# Substitutions in an antibody Fv directed at Mini-ribonuclease 3

The target was Mini-ribonuclease 3 from Clostridiaceae, a small member of the RNase III family. The site comprised mainly two helical stretches and the loop between them.

Target sequence: MEFNLLKSSFTKQEAKNLNPLVLAFVGDAIYEVFIRTYIVNENRNMHVHKLHIEVVSFVKAHAQSEFIKELLKDLNEEELSIYKRGRNSKSGTVPKNADLCEYRSATGFEALFGYLYLTEQNDRINYFINRIIKIKIGE

Starting Fv: VH: QVQLQESGPGLVEPSGTLSLTCAVSGGSIDSDYFWTWVRQTPGTGLEWIGEISVDENTFYNPSLKSRVTISVDKSKNQFSLKLSSVIAADTAAYYCARWDGIVGGLDYWGQGTLVTVSS VL: DIQMTQSPSSLSASVGDRVSITCRASQNIRKRLNWYQQKPGKAPKLLINAATNLQSGVPSRVSGSGSGTDFTLTISSLQSEDFATYYCQQYYRLPFTFGQGTKVEIK

A model of the two together, with the target as the first chain:
């Protein structure tokens, strides 16, 4: 296979040198792919409108900000650094009614997933997704 | 224990530039925090000026944005405030403070320094 | 900008009194509200974050309540060290904004 969009070749150093907002750009999409796949697998007969509602409950900024609060203790030093850089980044656009703390945390959350994806840390992604699912079910 | 201390000239001429430095001791300027400037007058009360992260991301009060610059010098463990084109209304007590992004609060403050704008 | 309005602007009270200070936000800020205490010549001190969470070292007679637009700081039995000016502060959106303050004085 000559071309593979789903396979990254970033070293950790190369990914760390990316703008944290670029990491969040990737992470936003990748996290949603994982969540959508999980939701579809668990709800094979559900109509797409209800699937969308279920996915939004995992991917909206409020949900991401609540998940990261629970995951902070599980982050190693490298992962925590990426999260904080994303959280502290200056976005050009903040939604009018967004809670600033949640928006910043969600940006850090997405930067973390972007980093893990681009560096092919699939075991860490699986760990965090399973933790997120457990947190959501325990609500 | 983290301590913050403001320093700089207490008197600035109109149209000049107010320049202050905050020295941080007992801790490091790091990615856990935003490093903040606040000012206070009896007439206007407490006013948030802006903040800076260790990665030099700056956020400014829109009312001051055209005149304010906040910077950080990690090697000296300091951050600073410059306010250009000052007027009498900029006379205030200026505080540096640390914003804890996890807790959500200004948890450590300098003792404040009065800056007077007069000819 | 989110405006924060405190009431009263000042109050007089005796040691042992229960006092309450209110803070109203111009829009819903959820629980993104802090309370600070300031004594003359000193910097403000963070007492409560997120409307209700007491900071370390703050006596249990101090409490915060509220959500949305209406918030209250309560001191259940006023002590001599509680005579100060109190400020609320929202952190729901930049710029962060403070209430105008409430001065608590000895009667």
């Amino acid at each position: 296979m000559e071309f593979n969009l789903l396979k990254s070749s970033f070293t950790k150093q190369e990914a760390k040198n990316l703008n944290p907002l670029v990491l969040a750009f990737v992470g936003d999409a990748i996290y949603e792919v994982f969540i959508r796949t999980y939701i579809v697998n668990e709800n094979r007969n559900m109509h797409v409108h209800k699937l969308h509602i279920e996915v939004v409950s995992f991917v909206k900024a409020h949900a991401q900000s609540e998940f990261i609060k629970e995951l902070l203790k599980d982050l190693n030093e490298e992962e925590l650094s990426i999260y904080k850089r994303g959280r502290n980044s200056k976005s050009g656009t903040v939604p009018k009614n967004a809670d600033l703390c949640e928006y910043r945390s969600a940006t850090g959350f997405e930067a973390l997933f972007g980093y893990l994806y681009l560096t092919e840390q699939n075991d860490r992604i699986n760990y965090f997704i399973n933790r997120i699912i457990k947190i959501k079910i325990g609500e | 224990q983290v301590q913050l201390q403001e320093s700089g000239p207490g008197l600035v001429e109109p149209s000049g530039t107010l320049s202050l430095t905050c020295a941080v001791s007992g801790g490091s300027i790091d990615s856990d925090y935003f490093w903040t400037w606040v000012r206070q007058t009896p007439g206007t009360g407490l006013e948030w000026i802006g903040e800076i992260s260790v990665d030099e991301n700056t956020f400014y009060n829109p009312s001051l944005k055209s005149r304010v610059t906040i910077s950080v010098d990690k090697s000296k463990n300091q951050f600073s405030l410059k306010l250009s084109s000052v007027i009498a209304a900029d006379t205030a007590a200026y505080y540096c403070a640390r914003w804890d992004g996890i807790v959500g609060g200004l948890d450590y403050w300098g003792q404040g320094t009065l800056v007077t704008v007069s000819s | 900008d989110i405006q924060m309005t405190q009431s009263p602007s000042s109050l007089s009270a005796s040691v042992g009194d229960r006092v309450s200070i209110t803070c109203r936000a111009s829009q819903n800020i959820r629980k993104r509200l802090n309370w600070y205490q300031q004594k003359p010549g000193k910097a403000p001190k963070l007492l409560i974050n997120a409307a209700t969470n007491l900071q370390s070292g703050v006596p249990s007679r101090v409490s915060g309540s509220g959500s949305g637009t209406d918030f209250t700081l309560t001191i259940s039995s006023l002590q001599s060290e509680d005579f100060a000016t109190y400020y609320c502060q929202q952190y729901y959106r930049l710029p962060f904004t403070f209430g105008q303050g409430t001065k608590v004085e000895i009667k």

Numbering runs sequentially along each chain and follows no antibody scheme. All structures and binding effects described here were inferred by computation, and none was measured.

In the starting model, the heavy chain faced target K84, R87 through K90, and R104, while the light chain lay along target K96 through E102. Each mutant was compared with its parent, the best design up to that point.

## 1. Heavy E51→R

Heavy E51, in CDR-H2, formed a salt bridge with target R104. The bottom line on E51→R was much poorer predicted binding, and glutamate stayed. The mutant could not be placed reliably on the target. Most likely, reversing the charge turned an attraction into repulsion between two arginines.

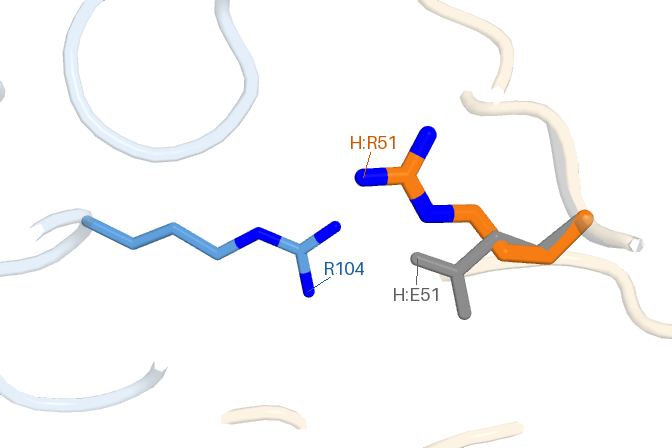
Heavy E51→R, overlaid on the parent's pose near target R104, with the old side chain gray, the new one orange and the target blue. Dashes in these pictures mark polar contacts in a single prediction; only those that persist from model to model count as bonds in the text.

## 2. Light L94→T

Light L94, in CDR-L3, rested against target L100. With L94→T introduced, predicted affinity fell, so leucine was kept. Threonine only grazed target L100, and heavy S53 lost contact with target N88. The shorter, more polar side chain probably covered the target leucine less well.

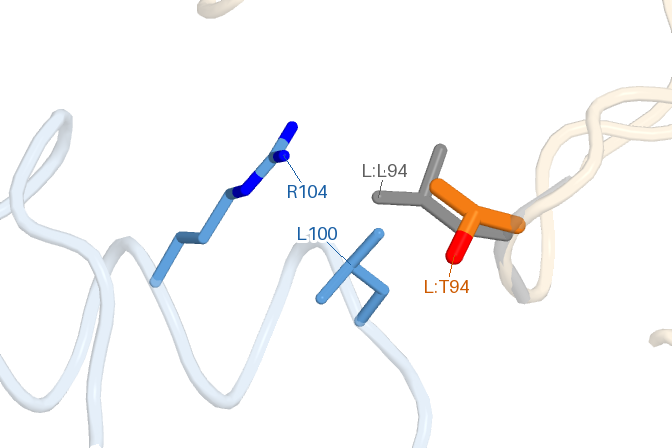
Light L94→T with target L100 and R104.

## 3. Heavy G104→L

Heavy G104, in CDR-H3, had no consistent contact with the target. The Fv bearing G104→L was predicted to outperform the parent and replaced it.

Leucine reached target C101, plausibly filling empty space with nonpolar surface. Elsewhere, heavy D55 gained a salt bridge to target R85, heavy N57 met target K90, and the heavy G101 backbone hydrogen-bonded to target R87, while heavy S31 slipped off target K84. Some of the benefit may have come from this wider adjustment.

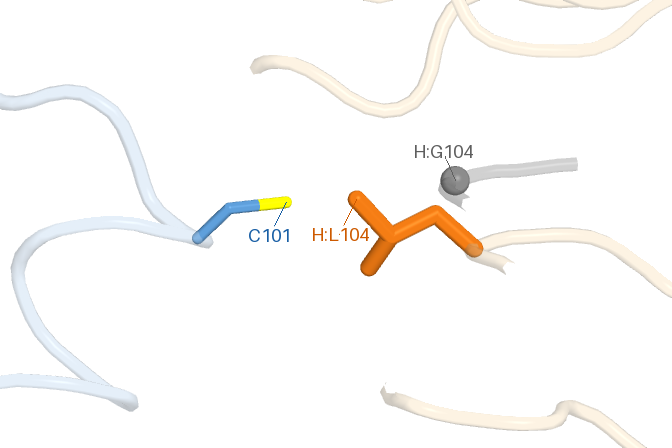
Heavy G104→L with target C101.

## 4. Light R93→I

Light R93, in CDR-L3, hydrogen-bonded to target N97 in the parent. On balance, R93→I left predicted binding about the same and was not adopted. Isoleucine merely brushed target N97, A98 and L100. The arginine's bond was apparently worth little, as often happens where water competes for polar groups.

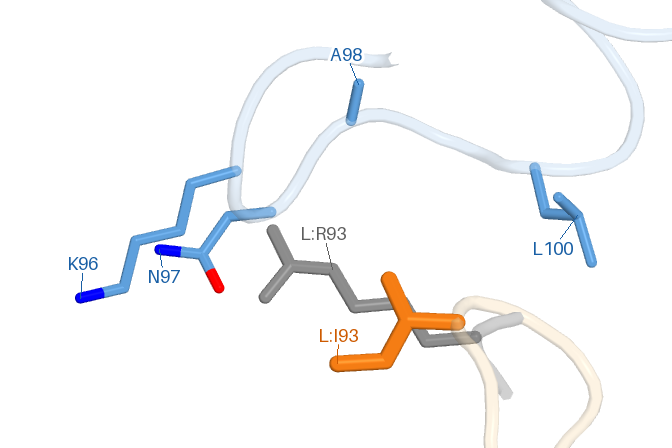
Light R93→I with target K96, N97, A98 and L100.

## 5. Heavy L104→F

The recently introduced heavy L104 lay against target C101. With L104→F in place, computed affinity fell sharply, and leucine remained. Phenylalanine touched the same cysteine, so the contacts alone did not explain the loss. One reading is that the space accepted more than glycine but could not comfortably hold a rigid ring.

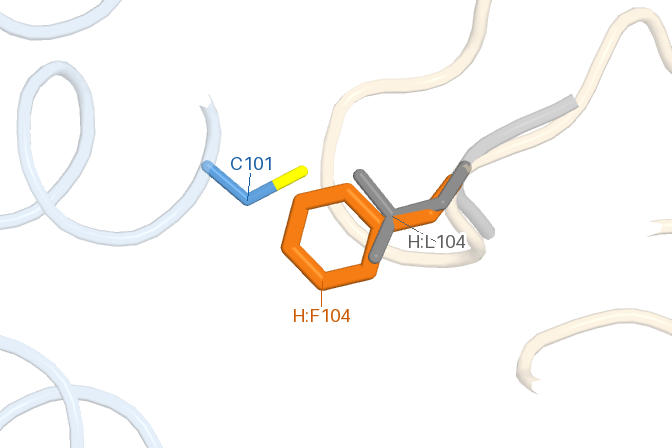
Heavy L104→F with target C101.

## 6. Heavy D32→L

Heavy D32, in CDR-H1, leaned on target K84 and hydrogen-bonded through its backbone to target R87. The D32→L mutant performed like the parent in the predictions and was set aside. Leucine kept the backbone bond and spread across target S81, K84 and R85. The extra packing may only have offset the loss of a negative charge beside basic residues.

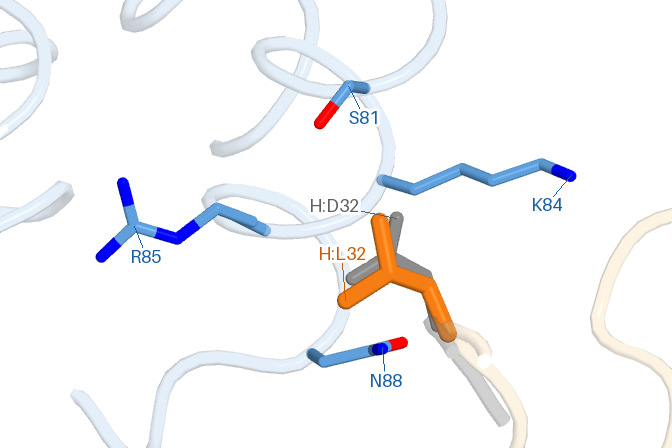
Heavy D32→L with target S81, K84, R85 and N88.

## 7. Heavy D55→F

Heavy D55, in CDR-H2, made a salt bridge with target R85. The upshot of D55→F was far weaker predicted binding, so aspartate was retained. No dependable binding geometry emerged. Losing the charge pair and adding a bulky ring could both have contributed, and this mutant did not separate the two.

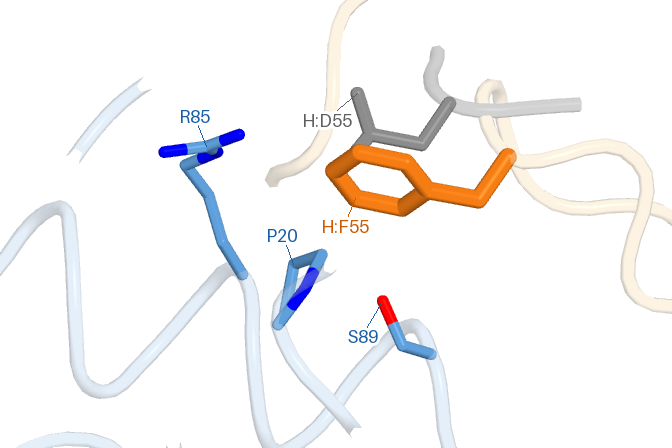
Heavy D55→F with target P20, R85 and S89.

## 8. Light F96→A

Light F96, in CDR-L3, sat against target L100. Once F96→A was introduced, modelled affinity dropped, and the parent stood. Alanine made no lasting target contact. Together with light L94→T, this suggested that target L100 needed substantial hydrophobic side chains around it.

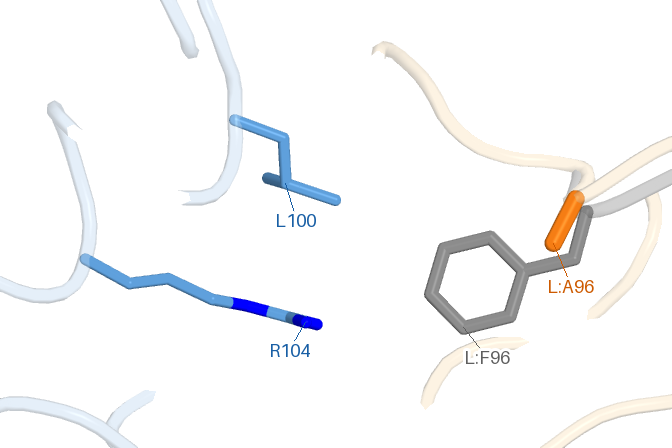
Light F96→A with target L100 and R104.

## 9. Heavy S31→L

Heavy S31, in CDR-H1, had no stable hold on the target in this parent. The Fv carrying S31→L surpassed the parent in predicted binding and was carried forward.

Leucine lay across target S81, K84 and R85, and its backbone hydrogen-bonded to target R87 and N88. Lysine and arginine have long aliphatic stems, which probably offered it a nonpolar surface despite their charged tips. That apparently outweighed losing the packing of heavy D32 against target K84 and the backbone bond from heavy G101 to target R87.

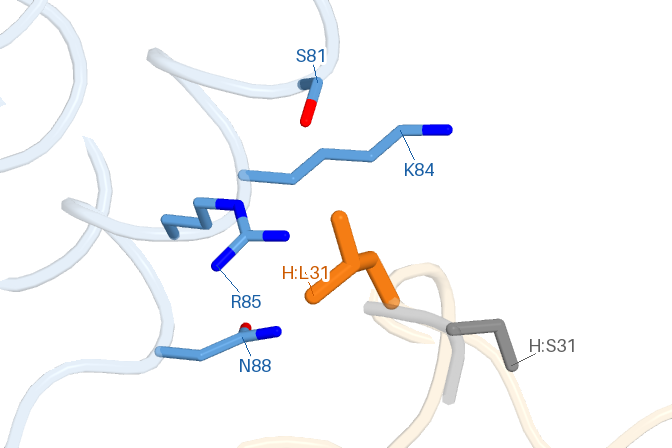
Heavy S31→L with target S81, K84, R85 and N88.

## 10. Heavy F59→W

Heavy F59, in CDR-H2, pressed against target K90. The net result of F59→W was essentially unchanged predicted binding, and phenylalanine stayed. Tryptophan touched both target S89 and K90, but heavy S53, D55 and N57 lost their respective contacts with target N88, R85 and S89. The gains and losses may have cancelled.

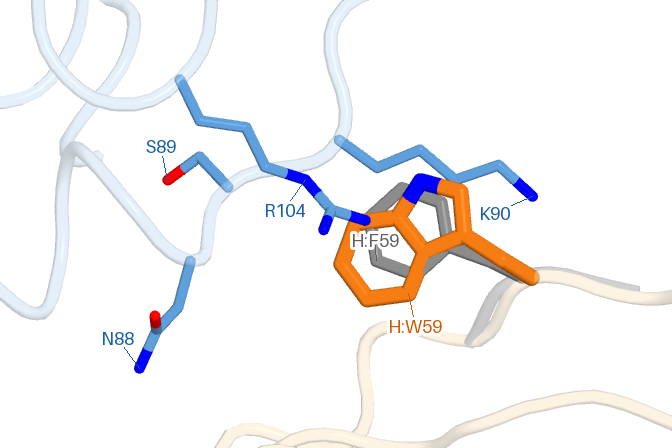
Heavy F59→W with target N88, S89, K90 and R104.

## 11. Heavy D32→S

Heavy D32 now formed a salt bridge with target K84, alongside its backbone bond to target R87. With D32→S introduced, predicted affinity held steady, and the parent was kept.

Serine hydrogen-bonded to target K84 and preserved the backbone bond, although the bridge from heavy D55 to target R85 disappeared. Since both leucine and serine were tolerated, the backbone probably mattered more here than the charge.

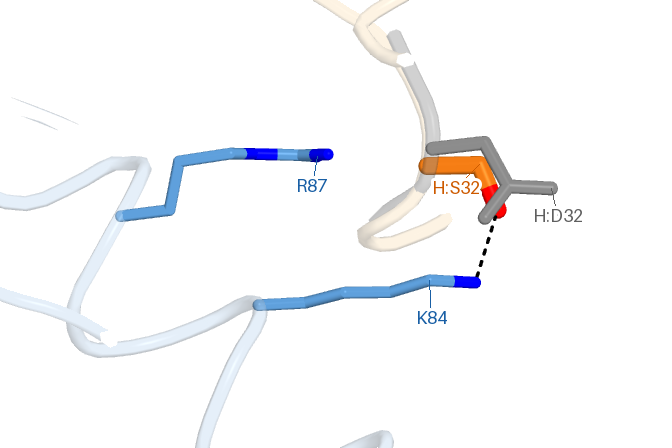
Heavy D32→S with target K84 and R87.

## 12. Heavy L31→K

Heavy L31 covered target S81, K84 and R85, with backbone bonds to target R87 and N88. The L31→K mutant was predicted to underperform the parent and was dropped.

Lysine found no consistent partner. Heavy D32 traded its salt bridge with target K84 for packing, and heavy S53 and L104 lost contacts, though heavy D32 and G101 gained backbone bonds. A positive charge was probably unwelcome on the basic patch that leucine had covered.

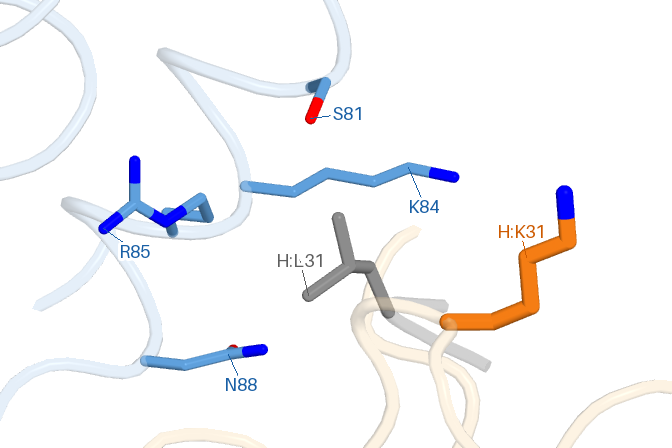
Heavy L31→K with target S81, K84, R85 and N88.

## 13. Heavy F59→Y

The ring of heavy F59 still rested on target K90. The bottom line on F59→Y was poorer computed binding, so it was not kept.

Tyrosine maintained that packing and added hydrogen bonds to the backbone of target N88, S89 and K90, while heavy D55 lost its salt bridge. The contacts did not readily explain the result, because that bridge had also vanished in neutral mutants. Tryptophan's tolerance argued against size, so perhaps stripping water from the hydroxyl cost more than its bonds returned.

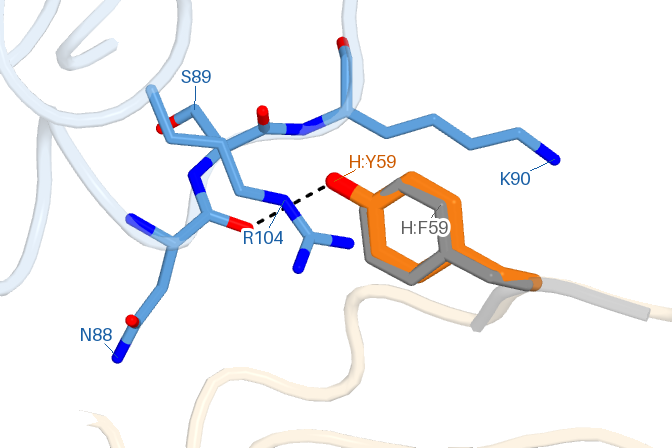
Heavy F59→Y with target N88, S89, K90 and R104.

## 14. Heavy G101→W

Heavy G101, in CDR-H3, made only glancing contact with target R87. With G101→W introduced, predicted affinity rose, and this mutant became the parent.

Tryptophan packed against target R87 and R104 and hydrogen-bonded to target N88. An indole offers arginines a broad aromatic face and also carries a hydrogen-bond donor, which likely suited this spot. Heavy F59 gained contact with target R104, whereas heavy D32 lost its backbone bond, heavy S53 left target N88, and heavy L104 left target C101.

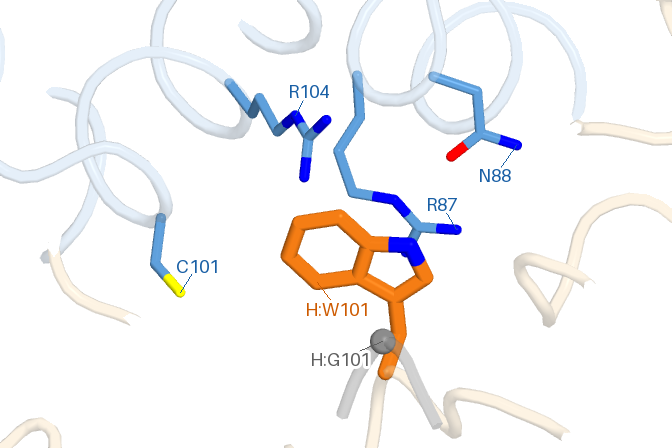
Heavy G101→W with target R87, N88, C101 and R104.

## 15. Heavy F34→W

Heavy F34, in CDR-H1, touched target N88 and R104. The Fv bearing F34→W fell short of the parent in predicted binding, and phenylalanine was retained.

Tryptophan packed against and hydrogen-bonded to target N88 but no longer reached target R104, which heavy F59 also released. Heavy S53 and N57 gained packing, while heavy D55 lost its bridge and heavy N57 its bond to the target K90 backbone. The larger ring may have disturbed the aromatic cluster around target R104.

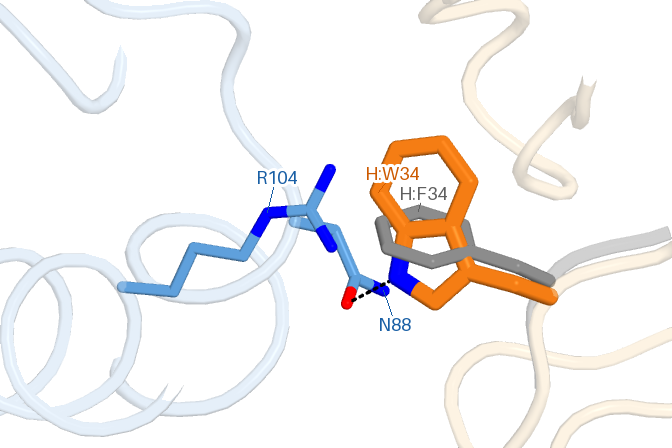
Heavy F34→W with target N88 and R104.

## The resulting design

The best design was mutant 14, which combined heavy S31→L, G101→W and G104→L. It was predicted to bind far better than the starting Fv, and its interface was modelled with confidence.

Final Fv: VH: QVQLQESGPGLVEPSGTLSLTCAVSGGSIDLDYFWTWVRQTPGTGLEWIGEISVDENTFYNPSLKSRVTISVDKSKNQFSLKLSSVIAADTAAYYCARWDWIVLGLDYWGQGTLVTVSS VL: DIQMTQSPSSLSASVGDRVSITCRASQNIRKRLNWYQQKPGKAPKLLINAATNLQSGVPSRVSGSGSGTDFTLTISSLQSEDFATYYCQQYYRLPFTFGQGTKVEIK

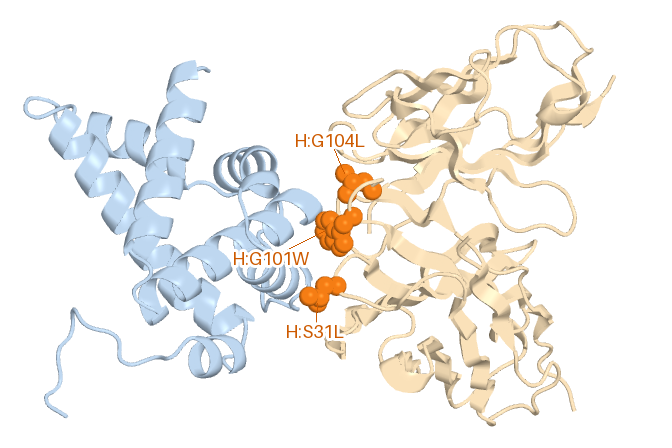
The final complex, with the target pale blue, the Fv pale orange and the side chains changed from the start as orange spheres.

## What this target wanted from a binder

The predictions favored adding hydrophobic side chains where small residues made little contact: leucine at heavy 31 against target K84 and R85, tryptophan at heavy 101 against target R87 and R104, and leucine at heavy 104, although its contact with target C101 did not persist.

They also favored keeping acidic heavy E51 and D55 opposite target R104 and R85, phenylalanines at heavy 34 and 59, and hydrophobic light L94 and F96 around target L100. Light R30, R32, Y91 and Y92 engaged target N97 through E102 but were never varied. Heavy 32 and light 93 tolerated the substitutions tried.

The models disfavored positive charge at heavy 31 or 51, smaller side chains around target L100, phenylalanine at heavy 55 or 104, tryptophan at heavy 34 and tyrosine at heavy 59. Those last two added hydrogen bonds and still lowered predicted affinity, so extra bonds alone were a poor guide at this site.